The binder covers a patch of agmatinase, the enzyme that splits agmatine into putrescine and urea, where helices meet loops and charged side chains crowd together. Arginines and glutamates dominate, with a few histidines, a methionine and a phenylalanine between them. The binder is a nanobody, a single antibody domain that reaches its target mainly through three loops, CDR1, CDR2 and CDR3. Structures and binding verdicts alike are computed here, not measured, and whether any of these designs binds in reality is unknown.

Target, agmatinase: MRKISLLGIPHDDNSSYMRGPAEAPAHIRRELHCDAYSMWSETGSDLGAEGRLIDHGDIQFASETDPWDLIEQRVASALASGDPLICLGGDHAITHPIMRAVRSRHPRLTILHIDAHPDIYHSYQDNMRSHTSSFARIMEERLTDRLIQVGLRTINDHHREQFKRFGVEVIEADRFEENLQLDITTPIYLSMDIDGLDPAYAPGVSHREPGGLSTRQVINLLHNIKQPIVAADIVEYNPRCDVSNLTALVAAKLLKEIGGMMLKTAGE

Starting nanobody: QVQLQESGGGLVQAGGSLRLSCAASGNIDDDYTMGWYRQAPGKEREFVAGIYQTDTTYADSVKGRFTISRDNAKNTVYLQMNSLKPEDTAVYYCAAWNSPKKEDYWGQGTQVTVSS

A model of the two together, with the target as the first chain:
């Protein structure tokens, strides 16, 4: 039986506006395991099957070790089985050290990034590790061959310069089509920033940006993926901003749909 | 079409300095990122520093000690390495790349050895 690894990364020290995403893994796990909800993906995979989800717990950041080194080490350890990995953030800064570990196992790779924000500033407030700069670091270190960003609605002139510099492929929110087909020929890393969804569907985020995607639009995009999803993250859920746990529930649903696609694209 | 040639490597004592140079032949303009990677024995190649126009980026392990610079008139990129440590011992590779054009060039590498 194919397995999926799960790892919590409760780190939000590089958030520019509001802390809280470090609390997200616990809230997502509660909704994931709630008896009220199905463990089946819409693609017909049972994520609740015995031994299917291998939960590696949360990274503990109480050491003097650089958080980036610790994230990279723990992700590399979780990937050692060859099972696909879902990471629960945390703010979006964590994607950078995750990609250091993922890239070492995948010399051919495409990042599919779903977000309201490009997160590609060269630096922000003199912080090169800012959650707004994660993809600039990723591209500078060449941790992916392609970067495709979907749902963007906060682009400025600096972002356009960065897109040109790095050859970023952009599908802005106002040009999103529900049956979008992406021509990807490599394994995929999926970075799911929950604020890519419209605040009407996912209010529990620090940076609400109206005019976003519905939960249905995101799930349908995932279902159109044909290449293996080797790893993914779900980031920027902020429980402190949530309304009646609605965003925790959306994140748990997306976890199951991503897991289902990981199983389906591997041939299950 | 582009060839990269590193020079300036060698043996140096800890605390010392070296300056690496990478001369590019062919058409490298300011739309290319140029940079340095290094690979120690038994380790994977790792990013050291990059420069794109005036934007510079450094790996955490070298920030404050290494400086990358670029002379477009000479088609050359430099890596000034100060306060060298034994863990800086590696083969240093120059690279030039342009992601939109899907162009990627590497030098042959130059050895840097830092003795304690």
């Amino acid at each position: 039986m194919r397995k999926i690894s799960l790892l919590g990364i409760p780190h939000d020290d590089n958030s520019s506006y509001m802390r809280g995403p470090a609390e997200a893994p616990a809230h997502i796990r509660r909704e994931l395991h709630c008896d009220a909800y199905s463990m089946w993906s819409e693609t017909g995979s049972d994520l609740g099957a015995e031994g299917r989800l291998i939960d590696h717990g949360d990274i503990q950041f109480a050491s003097e070790t650089d958080p980036w080194d610790l994230i990279e080490q723990r992700v590399a350890s979780a990937l050692a089985s060859g099972d696909p990995l879902i990471c629960l953030g945390g703010d979006h800064a964590i994607t950078h050290p995750i990609m250091r570990a993922v890239r070492s196992r995948h010399p051919r790779l495409t990042i599919l990034h779903i977000d309201a924000h490009p997160d590609i500033y060269h630096s922000y407030q003199d912080n090169m590790r800012s959650h707004t700069s994660s993809f600039a670091r990723i591209m500078e270190e060449r941790l992916t061959d392609r970067l495709i960003q979907v749902g963007l609605r906060t682009i400025n002139d600096h972002h356009r310069e960065q897109f040109k510099r790095f050859g970023v492929e952009v599908i802005e929110a106002d040009r999103f089509e529900e049956n979008l087909q992406l021509d990807i020929t490599t394994p995929i890393y999926l970075s799911m920033d929950i604020d890519g969804l419209d605040p009407a569907y996912a209010p529990g985020v620090s940076h609400r940006e109206p005019g976003g995607l519905s939960t249905r639009q995101v799930i349908n995009l995932l279902h159109n993926i044909k290449q293996p999803i080797v790893a993914a993250d779900i980031v920027e859920y902020n429980p402190r901003c949530d309304v009646s746990n609605l965003t925790a529930l959306v994140a748990a649903k997306l976890l199951k749909e991503i897991g289902g696609m990981m199983l389906k694209t591997a041939g299950e | 079409q582009v060839q990269l040639q590193e020079s300036g490597g060698g043996l140096v004592q800890a605390g010392g300095s070296l300056r690496l140079s990478c001369a590019a032949s062919g058409n490298i303009d300011d739309d290319y990122t140029m940079g340095w990677y290094r690979q120690a024995p038994g380790k994977e190649r790792e990013f050291v520093a990059g420069i794109y126009q005036t934007d510079t980026t450094y790996a955490d392990s070298v920030k404050g000690r290494f400086t990358i610079s670029r002379d477009n008139a000479k088609n050359t990129v430099y890596l000034q390495m100060n306060s060298l440590k034994p863990e800086d011992t590696a083969v240093y590779y120059c690279a030039a790349w342009n992601s939109p054009k899907k162009e990627d060039y590497w030098g042959q590498g130059t050895q840097v050895t830092v003795s304690s």

Residues are numbered sequentially along each chain, so nanobody numbers may differ from standard antibody schemes.

In the starting model, CDR2 lies over the target's His122, Glu140 and Arg165, while CDR3 reaches Arg142, Phe166 and Gly167. Two acids of the binder form salt bridges: Asp60 in the framework with Arg129, and Asp104 in CDR3 with Arg142. Framework Phe47 rests against Glu141. This design is the first current lead, and each trial is compared with the lead of its moment.

Trial 1: tyrosine 52 to glutamate

The mutation replaces a large aromatic residue in CDR2 with a smaller, negatively charged one. It is predicted to destabilize the complex severely, and the starting design remains the current lead.

Tyr52 lies against the target's Arg165. With Glu52, the model no longer settles on a trustworthy placement, so no new contact can be read. An acid might have been expected to pair with an arginine, but the likelier lesson is that the broad aromatic surface matters more here than opposite charge.

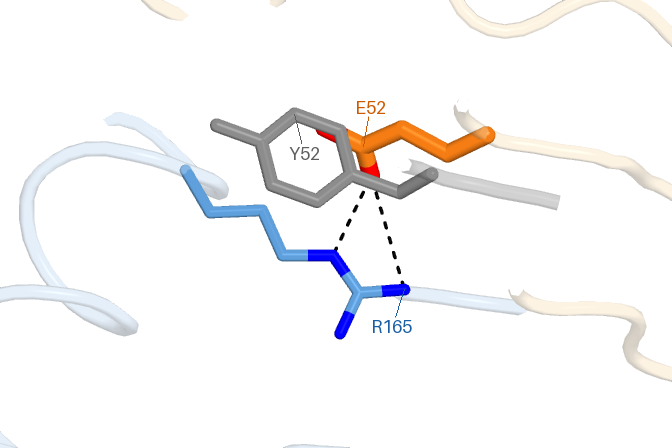
Close-up of tyrosine 52 to glutamate, with the old side chain in gray, the new one in orange and the target's Arg165 in blue. These views use one predicted model apiece and draw its polar contacts as dashes; the discussion ignores those that don't recur across predictions.

Trial 2: threonine 56 to lysine

This mutation, also in CDR2, exchanges a small polar side chain for a long, positively charged one. Predicted affinity is essentially unchanged, and the current lead stays in place.

Thr56 contributes through its backbone, which hydrogen-bonds to the target's His122. In the variant that bond is gone, and Lys56 has only marginal contact with His122 and Met128. The contacts do not show what makes up for the lost bond.

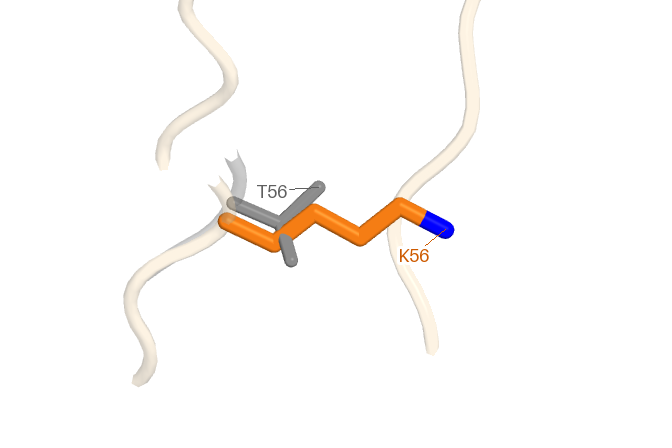
Close-up of threonine 56 to lysine, where no target residue is close enough to be drawn.

Trial 3: threonine 33 to aspartate and aspartate 55 to arginine

Two mutations come together: one puts a negative charge in CDR1, the other turns a negative charge in CDR2 into a positive one. The pair is predicted to bind more tightly, and this design becomes the current lead.

Thr33 has only a slight contact with the target's Arg165, whereas Asp33 forms a salt bridge with it. Asp55 rests on His122. Arg55 keeps that contact and adds a salt bridge with Glu161 and a hydrogen bond to Gln162, although it also sits near the like-charged Arg165. Nearby, the binder's unchanged Thr57 gains contact with Met128. The new charge pairs probably account for the gain, but this trial cannot divide the credit between them.

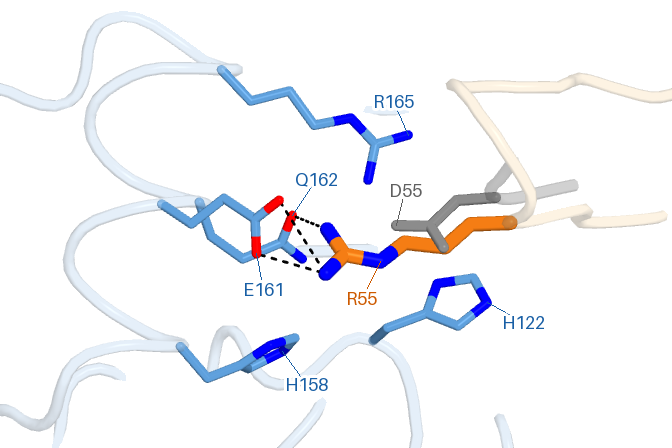
Close-up of aspartate 55 to arginine, with the target's His122, His158, Glu161, Gln162 and Arg165.

Trial 4: serine 99 to valine and aspartate 104 to valine

Both mutations fall in CDR3, and both replace a polar or charged residue with a nonpolar one. Predicted affinity holds level, so the current lead is kept.

Val99 stays against the target's Phe166, as Ser99 does. Val104 has no lasting contact, so the salt bridge between Asp104 and Arg142 disappears, and the binder's Pro100 loses its contact with Gly167. Losing a salt bridge without a predicted penalty is surprising. A benefit from Val99 could be offsetting it, but the paired mutations cannot show this.

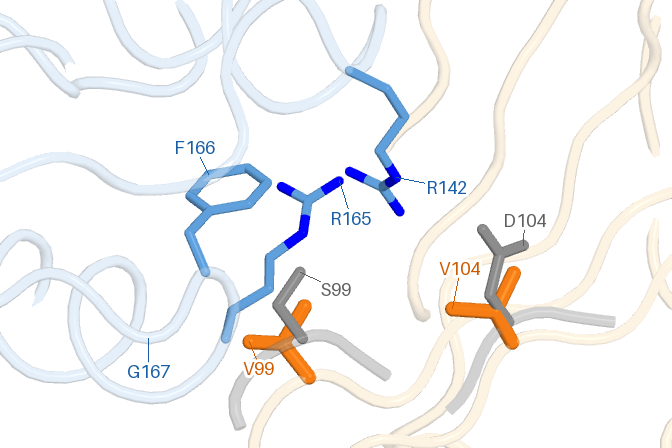
Close-up of serine 99 to valine and aspartate 104 to valine, with the target's Arg142, Arg165, Phe166 and Gly167.

Trial 5: aspartate 33 to threonine

Here CDR1 returns to its original residue while Arg55 stays. Predicted affinity falls, and the current lead keeps Asp33.

The salt bridge to the target's Arg165 is lost, and Thr33 makes only slight contact there. The backbone hydrogen bond from the binder's Thr56 to His122 also vanishes. Because this mutation stands alone, it shows that Asp33 contributes to the current lead's predicted advantage, probably through its charge pairing with Arg165. How much Arg55 adds remains open.

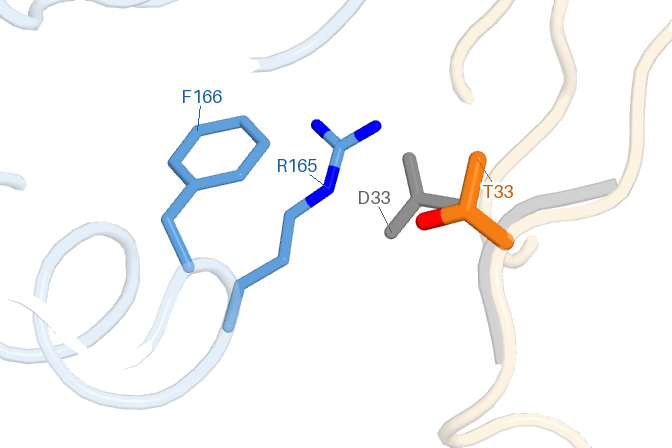
Close-up of aspartate 33 to threonine, with the target's Arg165 and Phe166.

Trial 6: threonine 56 to lysine

The CDR2 mutation from the second trial returns, now alongside Asp33 and Arg55. Once more predicted affinity barely moves, and the current lead is unchanged.

This time the backbone of residue 56 keeps its hydrogen bond to the target's His122. The lysine side chain adds no listed contact of its own, which fits the flat result: the bond that matters here belongs to the backbone, and the added positive charge finds no partner.

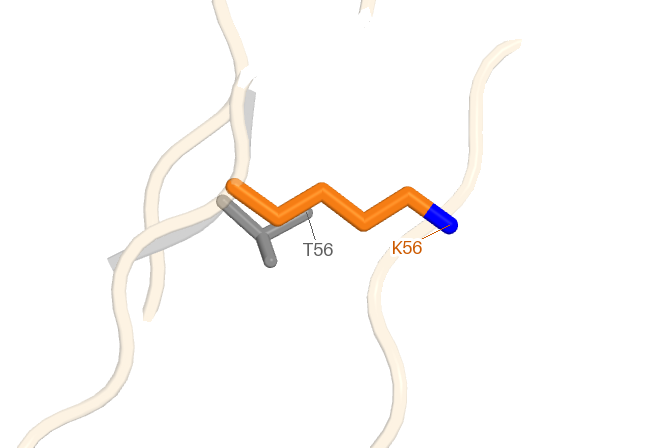
Close-up of threonine 56 to lysine in the newer design, where no target residue is close enough to be drawn.

Trial 7: arginine 55 to histidine and proline 100 to alanine

One mutation shortens a charged CDR2 side chain, and the other trims a CDR3 residue. Together they are predicted to weaken binding, so the current lead carries on with Arg55 and Pro100.

His55 still rests on the target's His122 but loses the salt bridge with Glu161 and the hydrogen bond to Gln162. Ala100 keeps only loose contact with Lys164, Arg165, Phe166 and Gly167, where Pro100 sits firmly against Gly167. The lost polar contacts of Arg55 are a plausible cause, yet the smaller residue at 100 may share the blame.

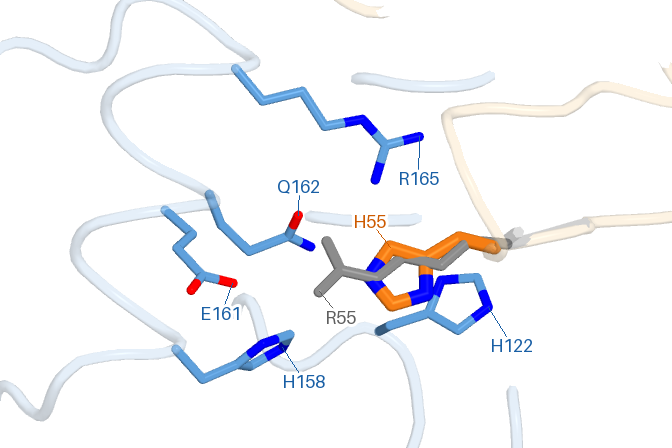
Close-up of arginine 55 to histidine, with the target's His122, His158, Glu161, Gln162 and Arg165.

Trial 8: threonine 56 to asparagine

The mutation swaps one small, uncharged polar residue in CDR2 for another. Predicted affinity drops sharply, and the current lead retains Thr56.

In the lead, the backbone of Thr56 hydrogen-bonds to the target's His122. The model finds no dependable placement for the Asn56 variant, so its contacts cannot be compared. Nothing in the contacts explains why asparagine fares so much worse than lysine at this position.

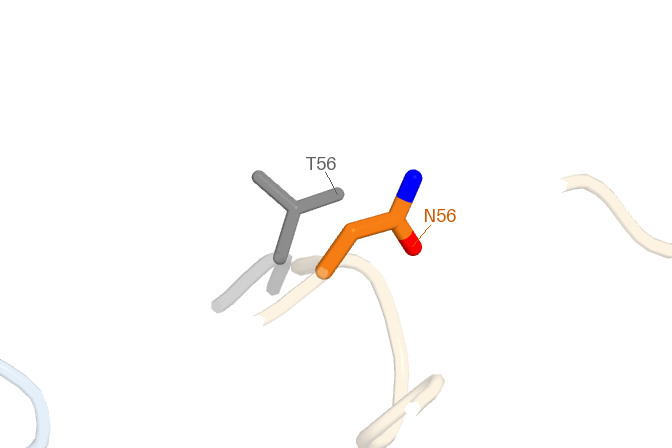
Close-up of threonine 56 to asparagine, where no target residue is close enough to be drawn.

Trial 9: threonine 57 to leucine

A polar CDR2 residue becomes a larger, nonpolar one. The mutation is predicted to destabilize the complex strongly, and Thr57 stays in the current lead.

Thr57 does two jobs: it touches the target's Met128 and Glu140, and it hydrogen-bonds to Glu140. With Leu57, the predicted placement becomes unreliable. Leucine might suit Met128, but its side chain cannot hydrogen-bond to Glu140, and that loss is a likely part of the problem.

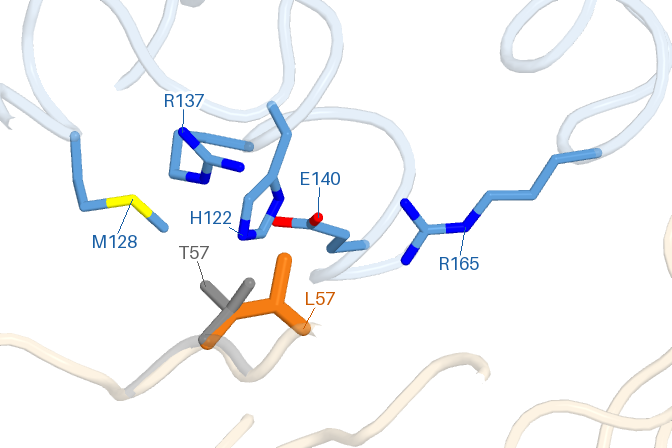
Close-up of threonine 57 to leucine, the variant laid onto the earlier design's pose, with the target's His122, Met128, Arg137, Glu140 and Arg165.

Trial 10: aspartate 104 to glutamate

This CDR3 mutation keeps the negative charge but lengthens the side chain. The variant is predicted to bind far more weakly, and the current lead keeps Asp104.

Asp104 forms a salt bridge with the target's Arg142. Glu104 pairs instead with Arg108, and the binder's Pro100 loses its contact with Gly167. The acid still has a partner, but a different one, which suggests that side-chain length matters here as well as charge.

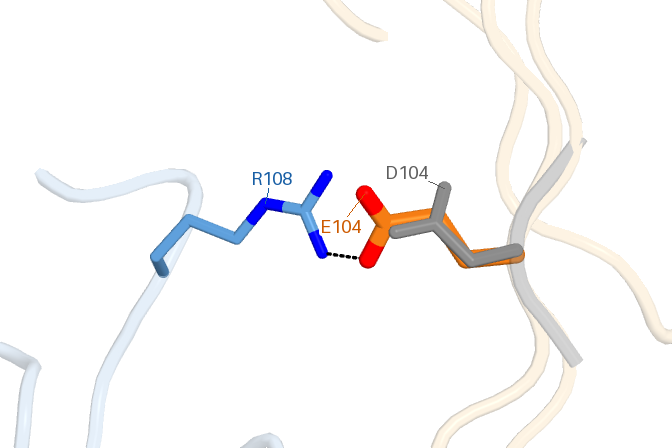
Close-up of aspartate 104 to glutamate, the old binder laid onto the new pose, with the target's Arg108.

Trial 11: serine 99 to alanine

The mutation removes a hydroxyl group from a small CDR3 residue. Predicted affinity increases, and the Ala99 design becomes the current lead.

Ala99 lies against the target's Phe166 just as Ser99 does. Elsewhere, the binder's framework Tyr37 gains contact with Arg142, while Pro100 gives up Gly167. A small nonpolar side chain probably suits the aromatic Phe166 better than a polar one.

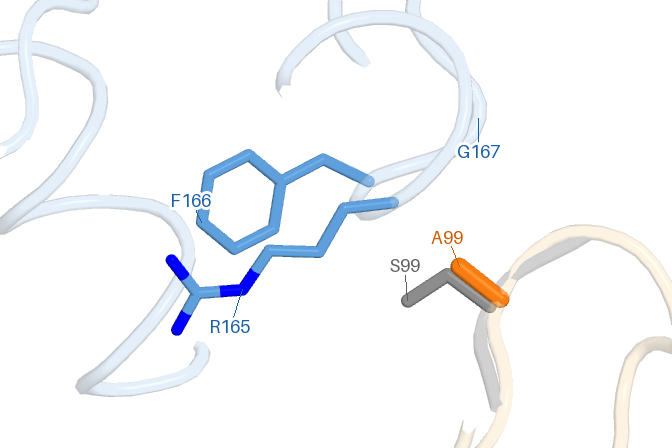
Close-up of serine 99 to alanine, with the target's Arg165, Phe166 and Gly167.

Trial 12: tyrosine 52 to leucine and aspartate 104 to phenylalanine

The CDR2 mutation gives up an aromatic ring, while the CDR3 mutation replaces an acid with one. Predicted affinity falls steeply, and the current lead stands.

In the lead, Tyr52 covers the target's Arg165 and Asp104 holds Arg142 in a salt bridge. The variant has no reliable predicted placement, so neither new side chain can be assigned a contact. Losing both the aromatic surface and the acid plausibly hurts, but the shares cannot be separated.

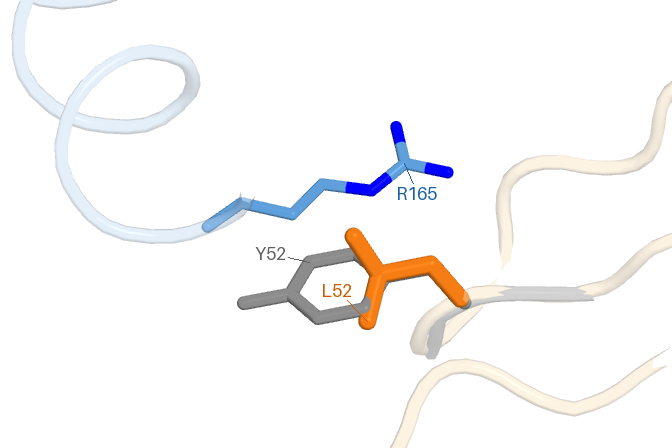
Close-up of tyrosine 52 to leucine, the variant laid onto the earlier design's pose, with the target's Arg165.

Trial 13: threonine 57 to aspartate

The mutation gives a neutral CDR2 residue a negative charge at similar size. It is predicted to weaken the complex, and the current lead holds on to Thr57.

Asp57 still touches the target's Met128, Arg137 and Glu140, and it gains a salt bridge with Arg137. However, the hydrogen bond to Glu140 is lost, and the new charge sits close to both Glu140 and Glu141. Repulsion from these two acids probably outweighs the single new attraction.

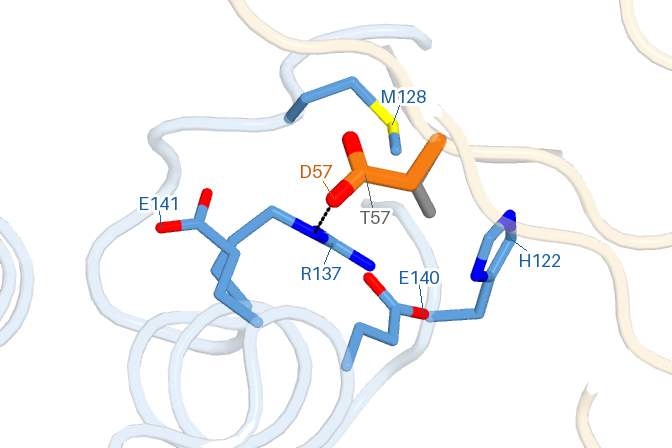
Close-up of threonine 57 to aspartate, with the target's His122, Met128, Arg137, Glu140 and Glu141.

Trial 14: aspartate 33 to asparagine

In CDR1, an acid gives way to its neutral amide counterpart of nearly the same size. The mutation is predicted to stabilize the complex, and the Asn33 design becomes the current lead.

Asp33 touches the target's Arg165 and forms a salt bridge with it. Asn33 gives up that salt bridge but hydrogen-bonds to both the side chain and the backbone of Arg165. The two hydrogen bonds appear to be worth more than the charge pair, while the shorter Thr33 barely reaches this arginine.

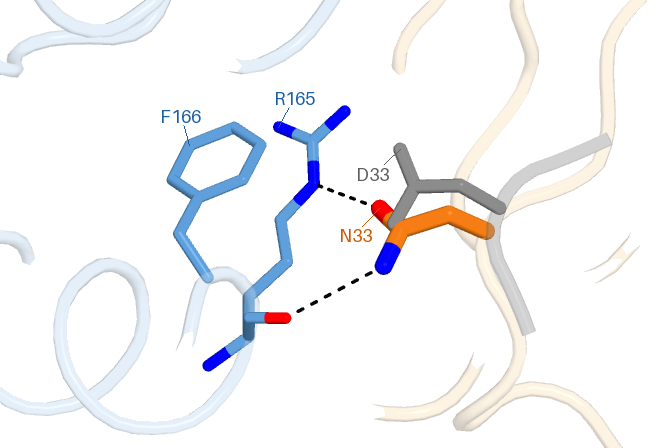
Close-up of aspartate 33 to asparagine, with the target's Arg165 and Phe166.

The best design overall is this last one, which carries Asn33, Arg55 and Ala99. Its predicted affinity is far higher than that of the starting nanobody.

Final nanobody: QVQLQESGGGLVQAGGSLRLSCAASGNIDDDYNMGWYRQAPGKEREFVAGIYQTRTTYADSVKGRFTISRDNAKNTVYLQMNSLKPEDTAVYYCAAWNAPKKEDYWGQGTQVTVSS

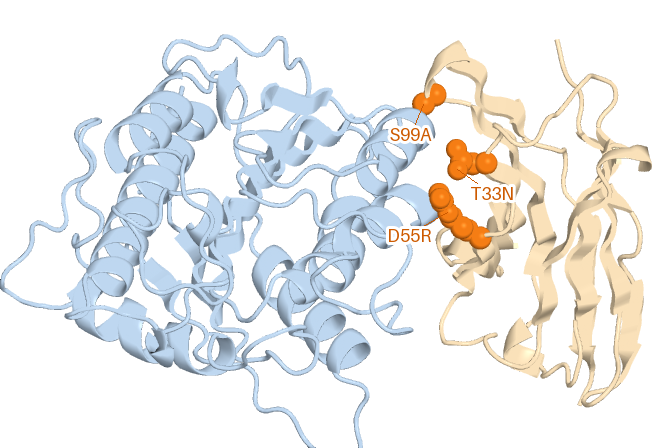
The whole final complex, with the target in pale blue, the binder in pale orange and the side chains that differ from the start as orange spheres.

What this target wants from a binder

The predictions favor a binder that answers each part of this charged surface separately. Over the target's Arg165, they favor an aromatic residue at 52 and a polar one at 33 that is long enough to reach. Asparagine does better there than aspartate, and aspartate better than threonine. At 52, glutamate alone fails badly; leucine does too, though in company with a second mutation.

Arginine at 55 is a good candidate for meeting Glu161 and Gln162, but it was only ever changed alongside another residue, so its own value is unproven. At 57, beside Glu140 and Glu141, the predictions favor a small, neutral residue that can hydrogen-bond. Leucine and aspartate are best avoided. Position 56 accepts lysine without benefit and does badly with asparagine, for reasons the contacts leave unclear.

In CDR3, a small nonpolar residue at 99 suits Phe166. Aspartate at 104 is the safest choice opposite Arg142, and glutamate is a poor substitute. Even so, the salt bridge may not be essential, since valine there, paired with valine at 99, leaves predicted affinity level. Proline at 100 is worth keeping, although its removal was never tested alone.

The broader lesson is that matching charges is not enough. The predictions favor side chains whose size and polarity also fit their immediate neighbors.